A valine on one strand of the target lay in the middle of the binding site, surrounded by alanines, prolines and a few polar side chains. The target was a mycobacterial ferrous iron transporter FeoA-like domain-containing protein, possibly just one domain of it, and the binder was a nanobody. All structures and effects here were computed, and none was confirmed by experiment.

Target sequence: MADLAPGTGAQIVAFAPAISADVANRLRHLGFRPGIQVTKLRTAPLGDPSVYRLLGYDTCLRKNEAAQIEIADQHDRVLP

Starting nanobody: QVQLVESGGGLVQAGGSLRLSCAASGRTSSIYMTAWFRQAPGKEREFVAAVLSSGNTLYADSVKGRFTISRDNAKNTVFLQMNSLKPEDTAVYYCAALLEPGEYYDESEYDYWGQGTQVTVSS

Modelled complex:
């Protein structure tokens, strides 16, 4: 999830298999779970942290936390 | 309950293409994710690709750019278009369905499995 382009969305599909229990629990309490839609809004001027929107609210994650979240890319626009 | 039937496997020369189908029947509207796994002889079963009920897709790195997963909701069928096939793609390919959101890579979370279809890629 850390490499998601600002202004784009994705669907969460997993935590990284090696994620620590403490980090996974914190991310779950913030609402990051498989199935949840997330949007990356912006990144701070120094390149970290980034602002993510989910479940109707915004929260910040550092790059090393967001890297533990695996995503499926949002469906691209369908052309006829 | 959900039943999954794979088809489209076979023998193909390296560089060739095959299209696998996974026909789903039963309570298909409850499926969160339909995925393809594969198992080569002597290896563990590995994730290949998935399509979510949202239409979003996910691919293993080893198949990105060569394989395309798609779904025909009218036929309750998921397709795996396999292009630029390599001998290392030789495996039994399994279709699997996950009813509730869960980890895509964890085969133990998948609720339903097909019988598998053999894909053999000769050099």
């Amino acid at each position: 999830m850390a490499d998601l382009a600002p202004g784009t969305g994705a669907q969460i599909v997993a935590f990284a298999p090696a994620i620590s229990a403490d980090v996974a629990n914190r991310l779950r309490h913030l609402g990051f779970r498989p199935g949840i839609q997330v949007t990356k809004l912006r990144t701070a001027p120094l390149g970290d942290p980034s602002v993510y929107r989910l479940l109707g609210y915004d929260t910040c994650l550092r790059k090393n936390e967001a890297a533990q979240i695996e995503i499926a890319d949002q469906h691209d626009r369908v052309l006829p | 309950q959900v039943q999954l039937v794979e088809s489209g496997g076979g023998l193909v020369q390296a560089g060739g293409s095959l299209r696998l189908s996974c026909a789903a029947s039963g309570r298909t509207s409850s499926i969160y994710m339909t995925a393809w796994f594969r198992q080569a002889p002597g290896k563990e079963r590995e994730f290949v690709a998935a399509v979510l009920s949202s239409g979003n897709t996910l691919y293993a790195d080893s198949v990105k750019g060569r394989f395309t997963i798609s779904r025909d909701n009218a036929k309750n069928t998921v397709f795996l278009q396999m292009n630029s096939l390599k001998p290392e793609d030789t495996a039994v390919y399994y279709c699997a369905a996950l009813l509730e959101p869960g980890e895509y890579y964890d085969e133990s979370e998948y609720d339903y499995w097909g019988q598998g279809t053999q894909v053999t890629v000769s050099s």

Numbering runs sequentially along each chain rather than by an antibody scheme. Every mutation was in the nanobody, and each trial was compared with the parent, the best design up to that point. At the start, the nanobody's CDR1 touched target G35, its CDR2 reached target Q11, V13, Q74 and H75, and its CDR3 lay along target V13 to P17, also meeting P34 and E70.

## Trial 1: positions 52 and 104

L52→V in CDR2 and Y104→V in CDR3 caused a large decrease in predicted affinity. In the parent, L52 rested against target Q11 and V13, while Y104 covered target V13 and A14 and both touched and hydrogen-bonded to E70. The variant had no reliable placement on the target. Valine is shorter than either residue and lacks a hydroxyl, so lost reach was a plausible cause.

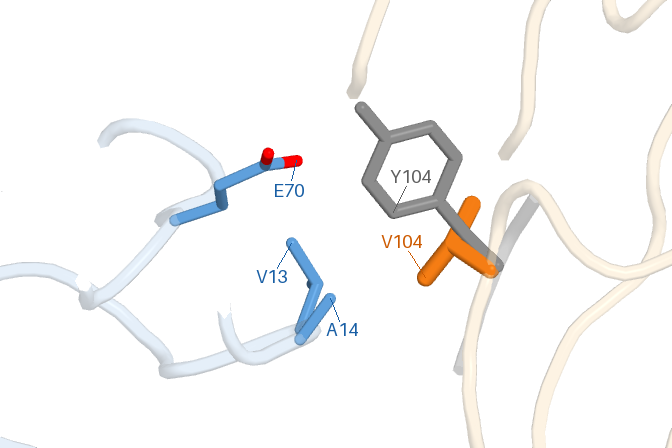
Y104→V beside target V13, A14 and E70, overlaid on the parent's pose, with the old side chain gray, the new one orange and target residues blue. In every panel, a dashed line is a polar contact in that particular model; the description keeps to bonds found in a majority of the models.

## Trial 2: positions 56 and 105

With N56→Y in CDR2 and Y105→F in CDR3, predicted affinity decreased sharply. N56 had hydrogen-bonded to target Q11 and the H75 backbone and touched Q74. Y105 had lain on target A14 and P17, bonding to the F15 backbone. No dependable pose emerged. Phenylalanine keeps the ring but cannot make that bond, and a tyrosine at 56 may have been too bulky.

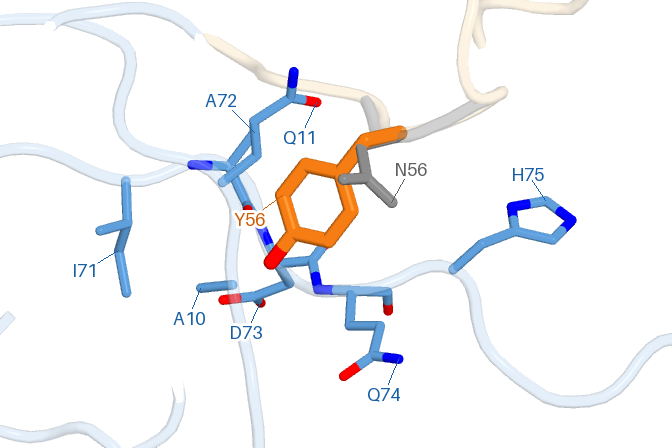
N56→Y overlaid on the parent's pose, near target Q11, Q74 and H75.

## Trial 3: positions 103 and 104

The CDR3 pair E103→A and Y104→W also decreased predicted affinity by a wide margin. E103 had touched target A14 and hydrogen-bonded to the F15 backbone, which an alanine side chain cannot do. Tryptophan kept an aromatic face at 104 but replaced the hydroxyl suited to target E70 with a wider ring system. The variant's position was uncertain, so these explanations remained inferences.

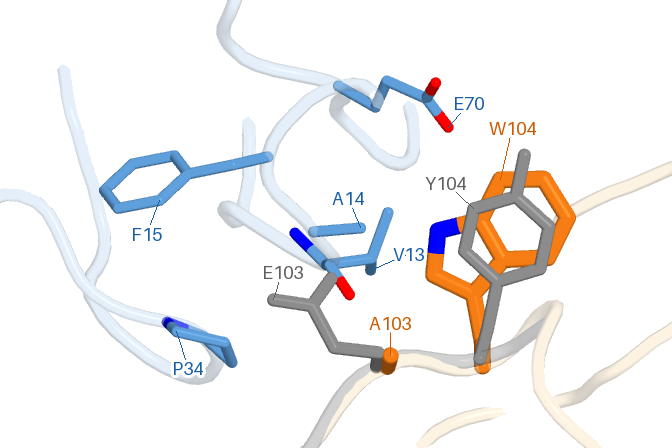
Y104→W and E103→A overlaid on the parent's pose, with target V13, A14, F15 and E70.

## Trial 4: positions 32 and 103

Y32→W in CDR1 and E103→N in CDR3 gave a large increase in predicted affinity. Y32 had touched target G35 and bonded to its backbone. W32 gave up that bond but spread across target Q11, V13 and G35, probably burying more of this shallow surface. N103 kept the A14 contact and the F15 backbone bond using a shorter, neutral side chain.

Elsewhere, the nanobody's M33 gained contact with target V13. Its S54 and N56 lost their bonds to target Q11, and N56 exchanged the H75 backbone for that of D73. Broader packing seemed to outweigh the lost bonds, although neither mutation could be credited alone. Both were carried forward into the new parent.

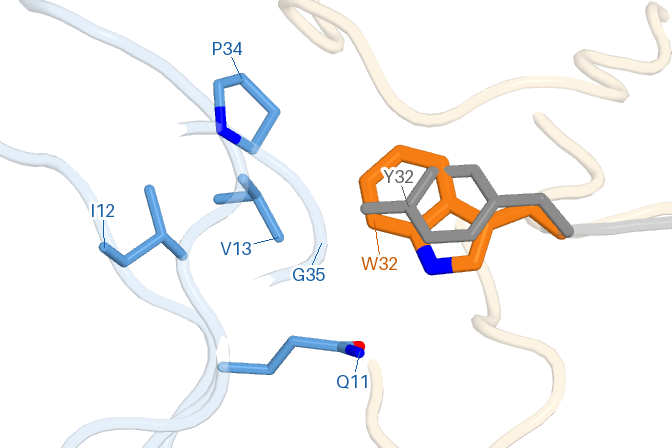
Y32→W with target Q11, V13, P34 and G35.

## Trial 5: positions 32 and 102

Combining W32→L with G102→W in CDR3 decreased predicted affinity steeply. W32 had spanned target Q11, V13 and G35, whereas G102 had only grazed target V13 and P34. The variant could not be placed with confidence. Leucine probably covered too little of the surface the indole had occupied, and tryptophan at 102 may have crowded the loop.

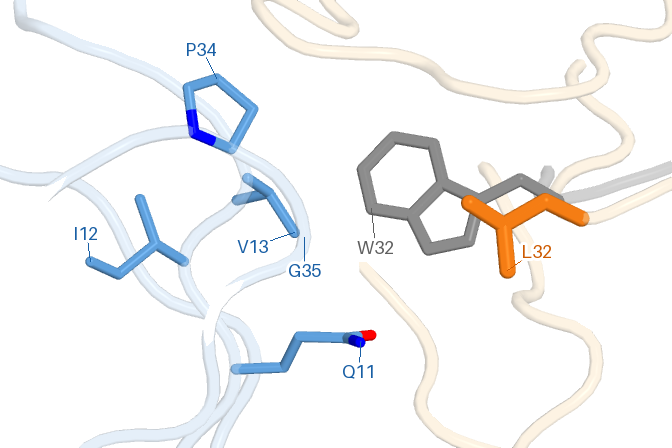
W32→L overlaid on the parent's pose, by target Q11, V13 and G35.

## Trial 6: positions 52 and 105

L52→I and Y105→N led to a large decrease in predicted affinity. The parent's L52 sat on target V13, and its Y105 lay over target A14 and P17 while bonding to the F15 backbone. Again the pose was unreliable. Isoleucine branches closer to the backbone than leucine, and asparagine, though able to hydrogen-bond, lacks tyrosine's length and flat face. Either could have spoiled the fit.

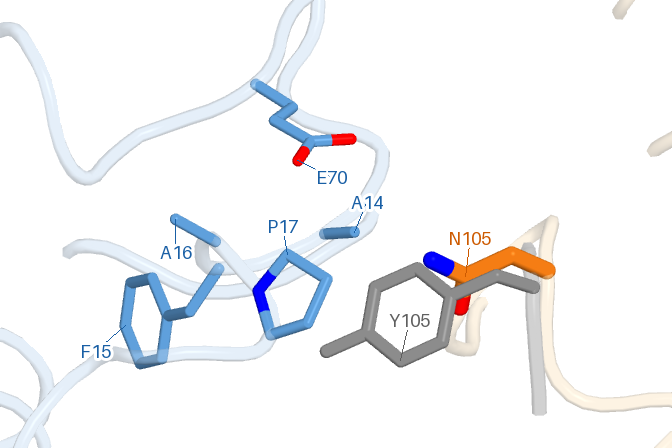
Y105→N with target A14, F15 and P17.

## Trial 7: positions 52 and 56

When L52→S was paired with N56→T, predicted affinity decreased greatly. Serine lost leucine's contact with target V13 and found no steady replacement. T56 hydrogen-bonded to target D73, whose backbone N56 had bonded to.

The nanobody's Y105 gained contact with target F15, but W32 left target Q11, M33 left V13, and Y104 lost a backbone-to-backbone bond with V13. This suggested that thinning the nonpolar cover around V13 loosened neighbouring contacts too.

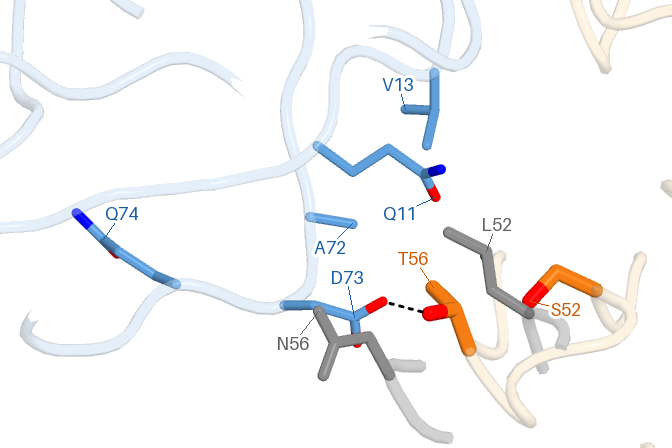
N56→T and L52→S near target Q11, V13 and D73.

## Trial 8: positions 52 and 56

The mutations L52→W and N56→Q decreased predicted affinity substantially. W52 still touched target V13. Q56 traded the D73 backbone bond for a bond to target Q11 and contact with A72, and the nanobody's W32 newly reached target P34. However, its M33 and L58 both came off V13. The larger side chains may have held these neighbours away, at a cost the new contacts did not repay.

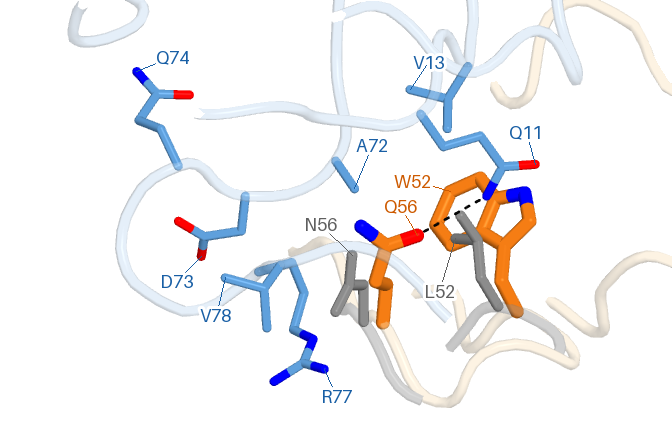
N56→Q and L52→W among target Q11, V13, A72 and D73.

## Trial 9: positions 102 and 109

G102→F and E109→K, both in CDR3, increased predicted affinity. F102 only brushed target V13 and P34, as glycine had, and neither residue at 109 made a lasting target contact. The nanobody's N56 even lost its bond to the D73 backbone.

The contacts did not explain the gain. Replacing glycine may have stiffened the loop, or the charge reversal may have suited a site containing acidic residues. Both mutations passed into the new parent.

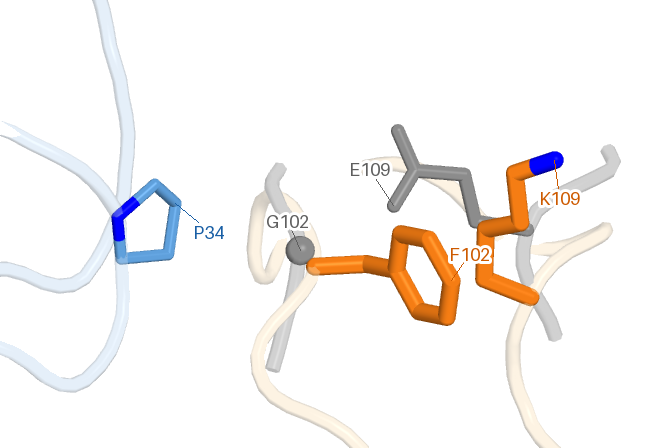
G102→F and E109→K, shown with target P34.

## Trial 10: positions 101 and 104

After P101→L and Y104→K in CDR3, predicted affinity decreased sharply. P101 had nestled against target P34 and G35. Y104 had covered target V13, A14 and E70, bonding to E70 and, through its backbone, to V13. No trustworthy pose remained. Lysine could in principle pair with E70 but offers no ring for packing, and removing proline may have relaxed the loop's shape.

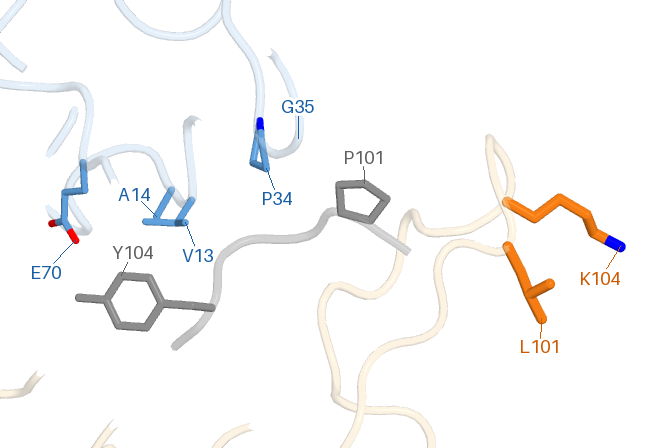
Y104→K and P101→L overlaid on the parent's pose, with target V13, A14, P34, G35 and E70.

## Trial 11: positions 32 and 56

W32→L together with N56→I produced a large decrease in predicted affinity. In this parent, W32 hydrogen-bonded to target Q11 as well as covering Q11, V13 and G35, and N56 touched target A72 and bonded to its backbone. Neither new side chain could form those bonds, and the variant lacked a credible pose. W32→L had fared the same way with another partner in trial 5, which pointed toward the loss of the indole without proving it responsible.

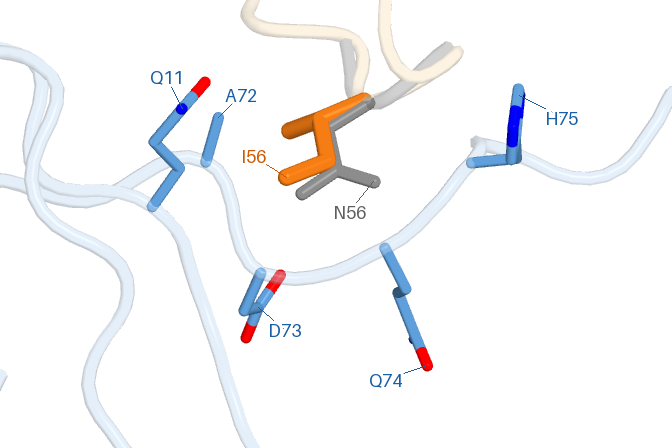
N56→I overlaid on the parent's pose, near target Q11, A72 and D73.

## Trial 12: positions 59 and 103

Y59→M in CDR2 and N103→T decreased predicted affinity markedly. Y59 had touched and hydrogen-bonded to target D76, while methionine made no stable contact. T103 stayed on target A14 but lost the F15 backbone bond, perhaps because its hydroxyl did not reach as far as the amide. The nanobody's M33 and L52 also slipped off target V13, so the change extended beyond the mutated sites.

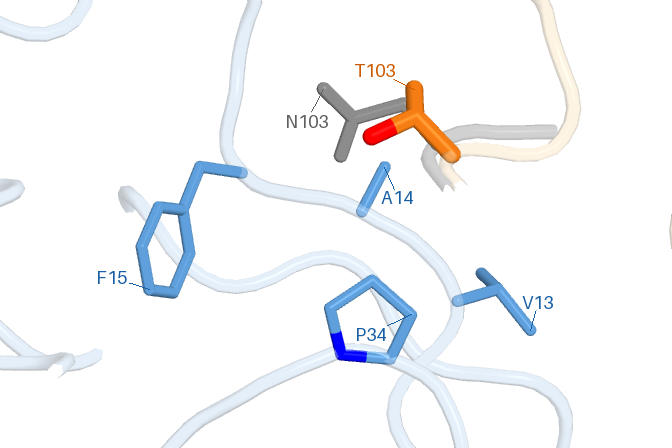
N103→T with target V13, A14 and F15.

## Trial 13: positions 59 and 104

With Y59→N and Y104→F, the decrease in predicted affinity was large. N59 did not keep tyrosine's contact or bond with target D76. F104 preserved the packing on target V13 and A14 and the backbone bond to V13, but lost both its contact and its bond with E70. Each mutation removed a tyrosine hydroxyl from an acidic partner, so either or both could have accounted for the result.

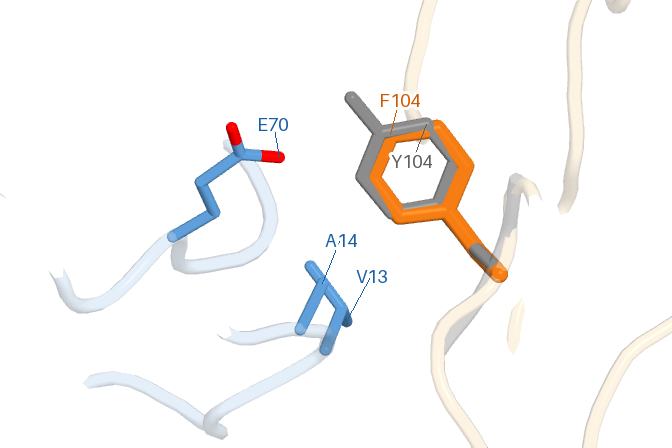
Y104→F beside target V13, A14 and E70.

## Trial 14: positions 56 and 58

N56→A and L58→F in CDR2 brought an increase in predicted affinity. N56 had touched target A72 and bonded to its backbone, whereas A56 only skimmed A72 and D73. L58 had contacted target V13 alone, and F58 reached both V13 and A72.

The ring probably suited these small nonpolar side chains, and alanine may have made room for it. The bond from position 56 was evidently dispensable in this combination. The pair was kept, giving a new parent.

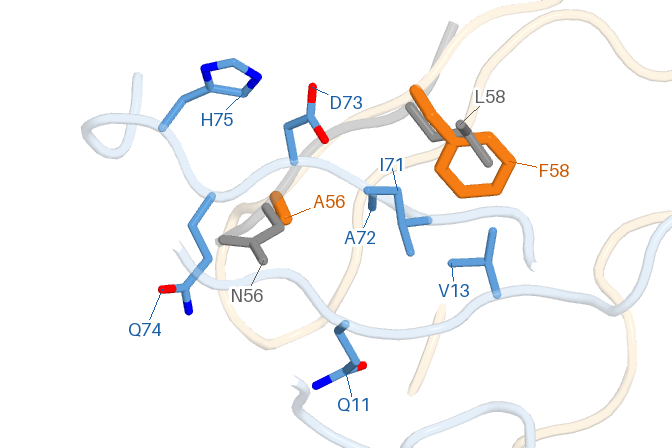
L58→F and N56→A near target V13, A72 and D73.

## Trial 15: positions 52 and 103

For L52→I with N103→F, predicted affinity decreased greatly. The nanobody shifted on the target. L52 had fitted against target Q11, V13 and A72, but I52 made only glancing contact with target I12 and P34. F103 still touched target A14 but had no polar group for the F15 backbone. Keeping position 52 nonpolar and adding a ring at 103 did not preserve the fit, suggesting that shape and polar pairing mattered too.

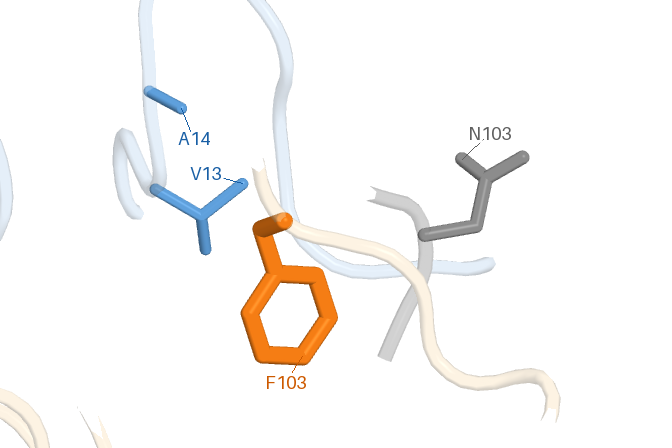
N103→F with target V13 and A14, the parent overlaid on the variant's pose.

## Trial 16: positions 32 and 101

The reversion W32→Y, combined with P101→L, decreased predicted affinity steeply. W32 and P101 had both touched target G35, with W32 extending to Q11 and V13 and P101 to P34. The variant had no convincing placement. Tyrosine at 32 had supported a pose in the starting design, so suspicion fell partly on the loss of proline, although the background had since changed.

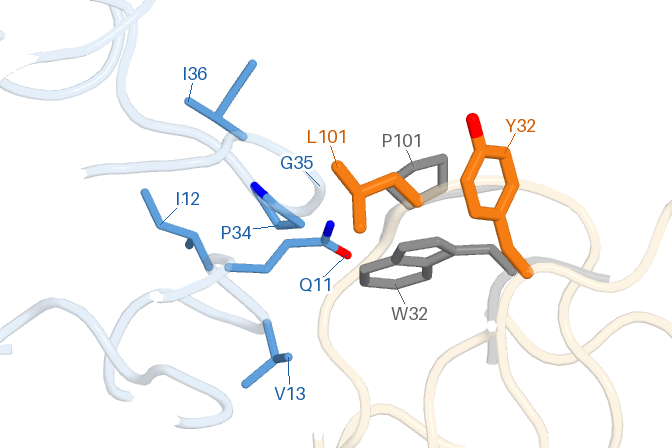
W32→Y and P101→L overlaid on the parent's pose, with target Q11, V13, P34 and G35.

## Trial 17: positions 101 and 103

P101→I and N103→D resulted in a large decrease in predicted affinity. P101 had lain against target P34 and G35, and N103 had touched target A14 and bonded to the F15 backbone. The pose became unreliable, as in every trial that replaced this proline. Aspartate lacks asparagine's donor group, but so did the original glutamate, which made the F15 bond, so negative charge alone was a weak explanation.

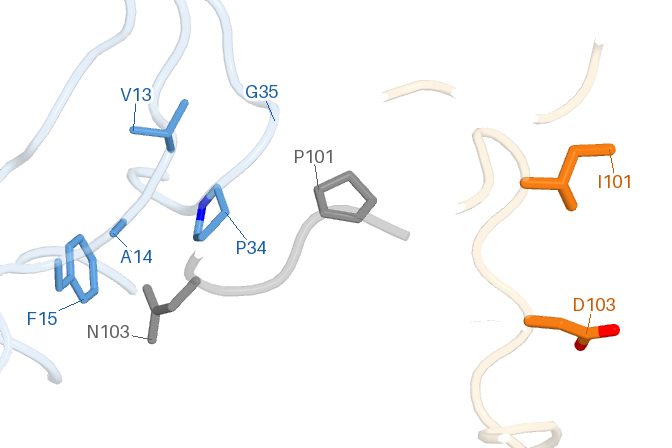
N103→D and P101→I overlaid on the parent's pose, with target A14, F15, P34 and G35.

## Trial 18: positions 58 and 104

F58→L and Y104→I decreased predicted affinity by a large amount. The pose moved, and L58 hardly reached target V13 and A72, which phenylalanine had covered. I104 kept its contact and backbone bond with target V13 but lost A14 and E70.

The nanobody's Y105 took over touching and bonding to E70, yet both it and N103 lost their F15 backbone bonds, and M33 left V13. Without the two rings, CDR3 appeared to slip out of alignment with the target strand.

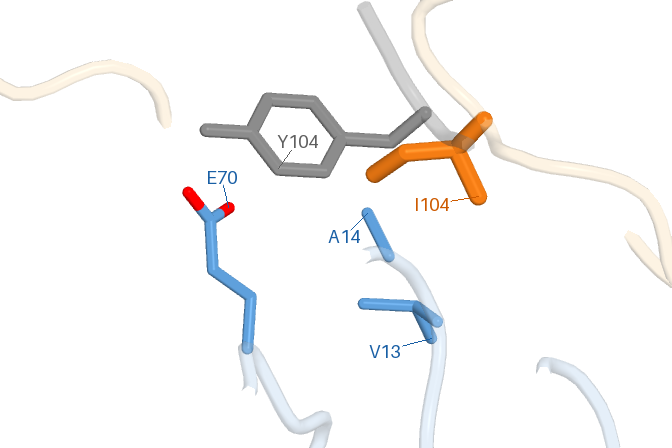
Y104→I with target V13, A14 and E70.

## What the predictions favored

The best design came from trial 14. It carried Y32→W, N56→A, L58→F, G102→F, E103→N and E109→K, with a confidently modelled interface and a large increase in predicted affinity over the start.

Final nanobody: QVQLVESGGGLVQAGGSLRLSCAASGRTSSIWMTAWFRQAPGKEREFVAAVLSSGATFYADSVKGRFTISRDNAKNTVFLQMNSLKPEDTAVYYCAALLEPFNYYDESKYDYWGQGTQVTVSS

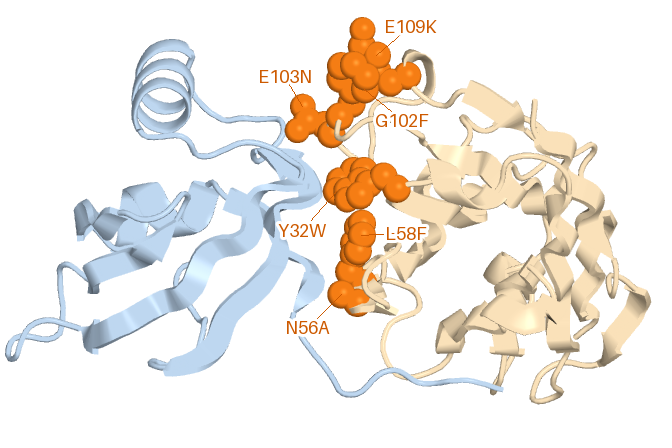
The final complex, with the target pale blue, the nanobody pale orange and side chains that differ from the start as orange spheres.

Because mutations always came in pairs, preferences at single positions remained inferences. The predictions favored a close nonpolar cover over target V13, built from the nanobody's W32, M33, L52, F58 and Y104. This meant broad rings at 32 and 58, reaching target G35 and A72 respectively, and leucine at 52, where smaller, larger and differently branched replacements all appeared in poorer designs.

Along CDR3, they favored proline at 101 against target P34 and G35, and asparagine at 103 for the F15 backbone. Tyrosines suited 104 and 105, with rings on target A14 and hydroxyls available to E70 and the F15 backbone. Alanine sufficed at 56 beside F58, while F102 and K109 helped as a pair for reasons the contacts left unclear.

The changes to avoid were those that uncovered target V13, replaced the nanobody's P101, or gave up its tyrosines at 104 and 105, and possibly at 59. New hydrogen bonds at the edge of the site did not make up for disturbed packing at its centre.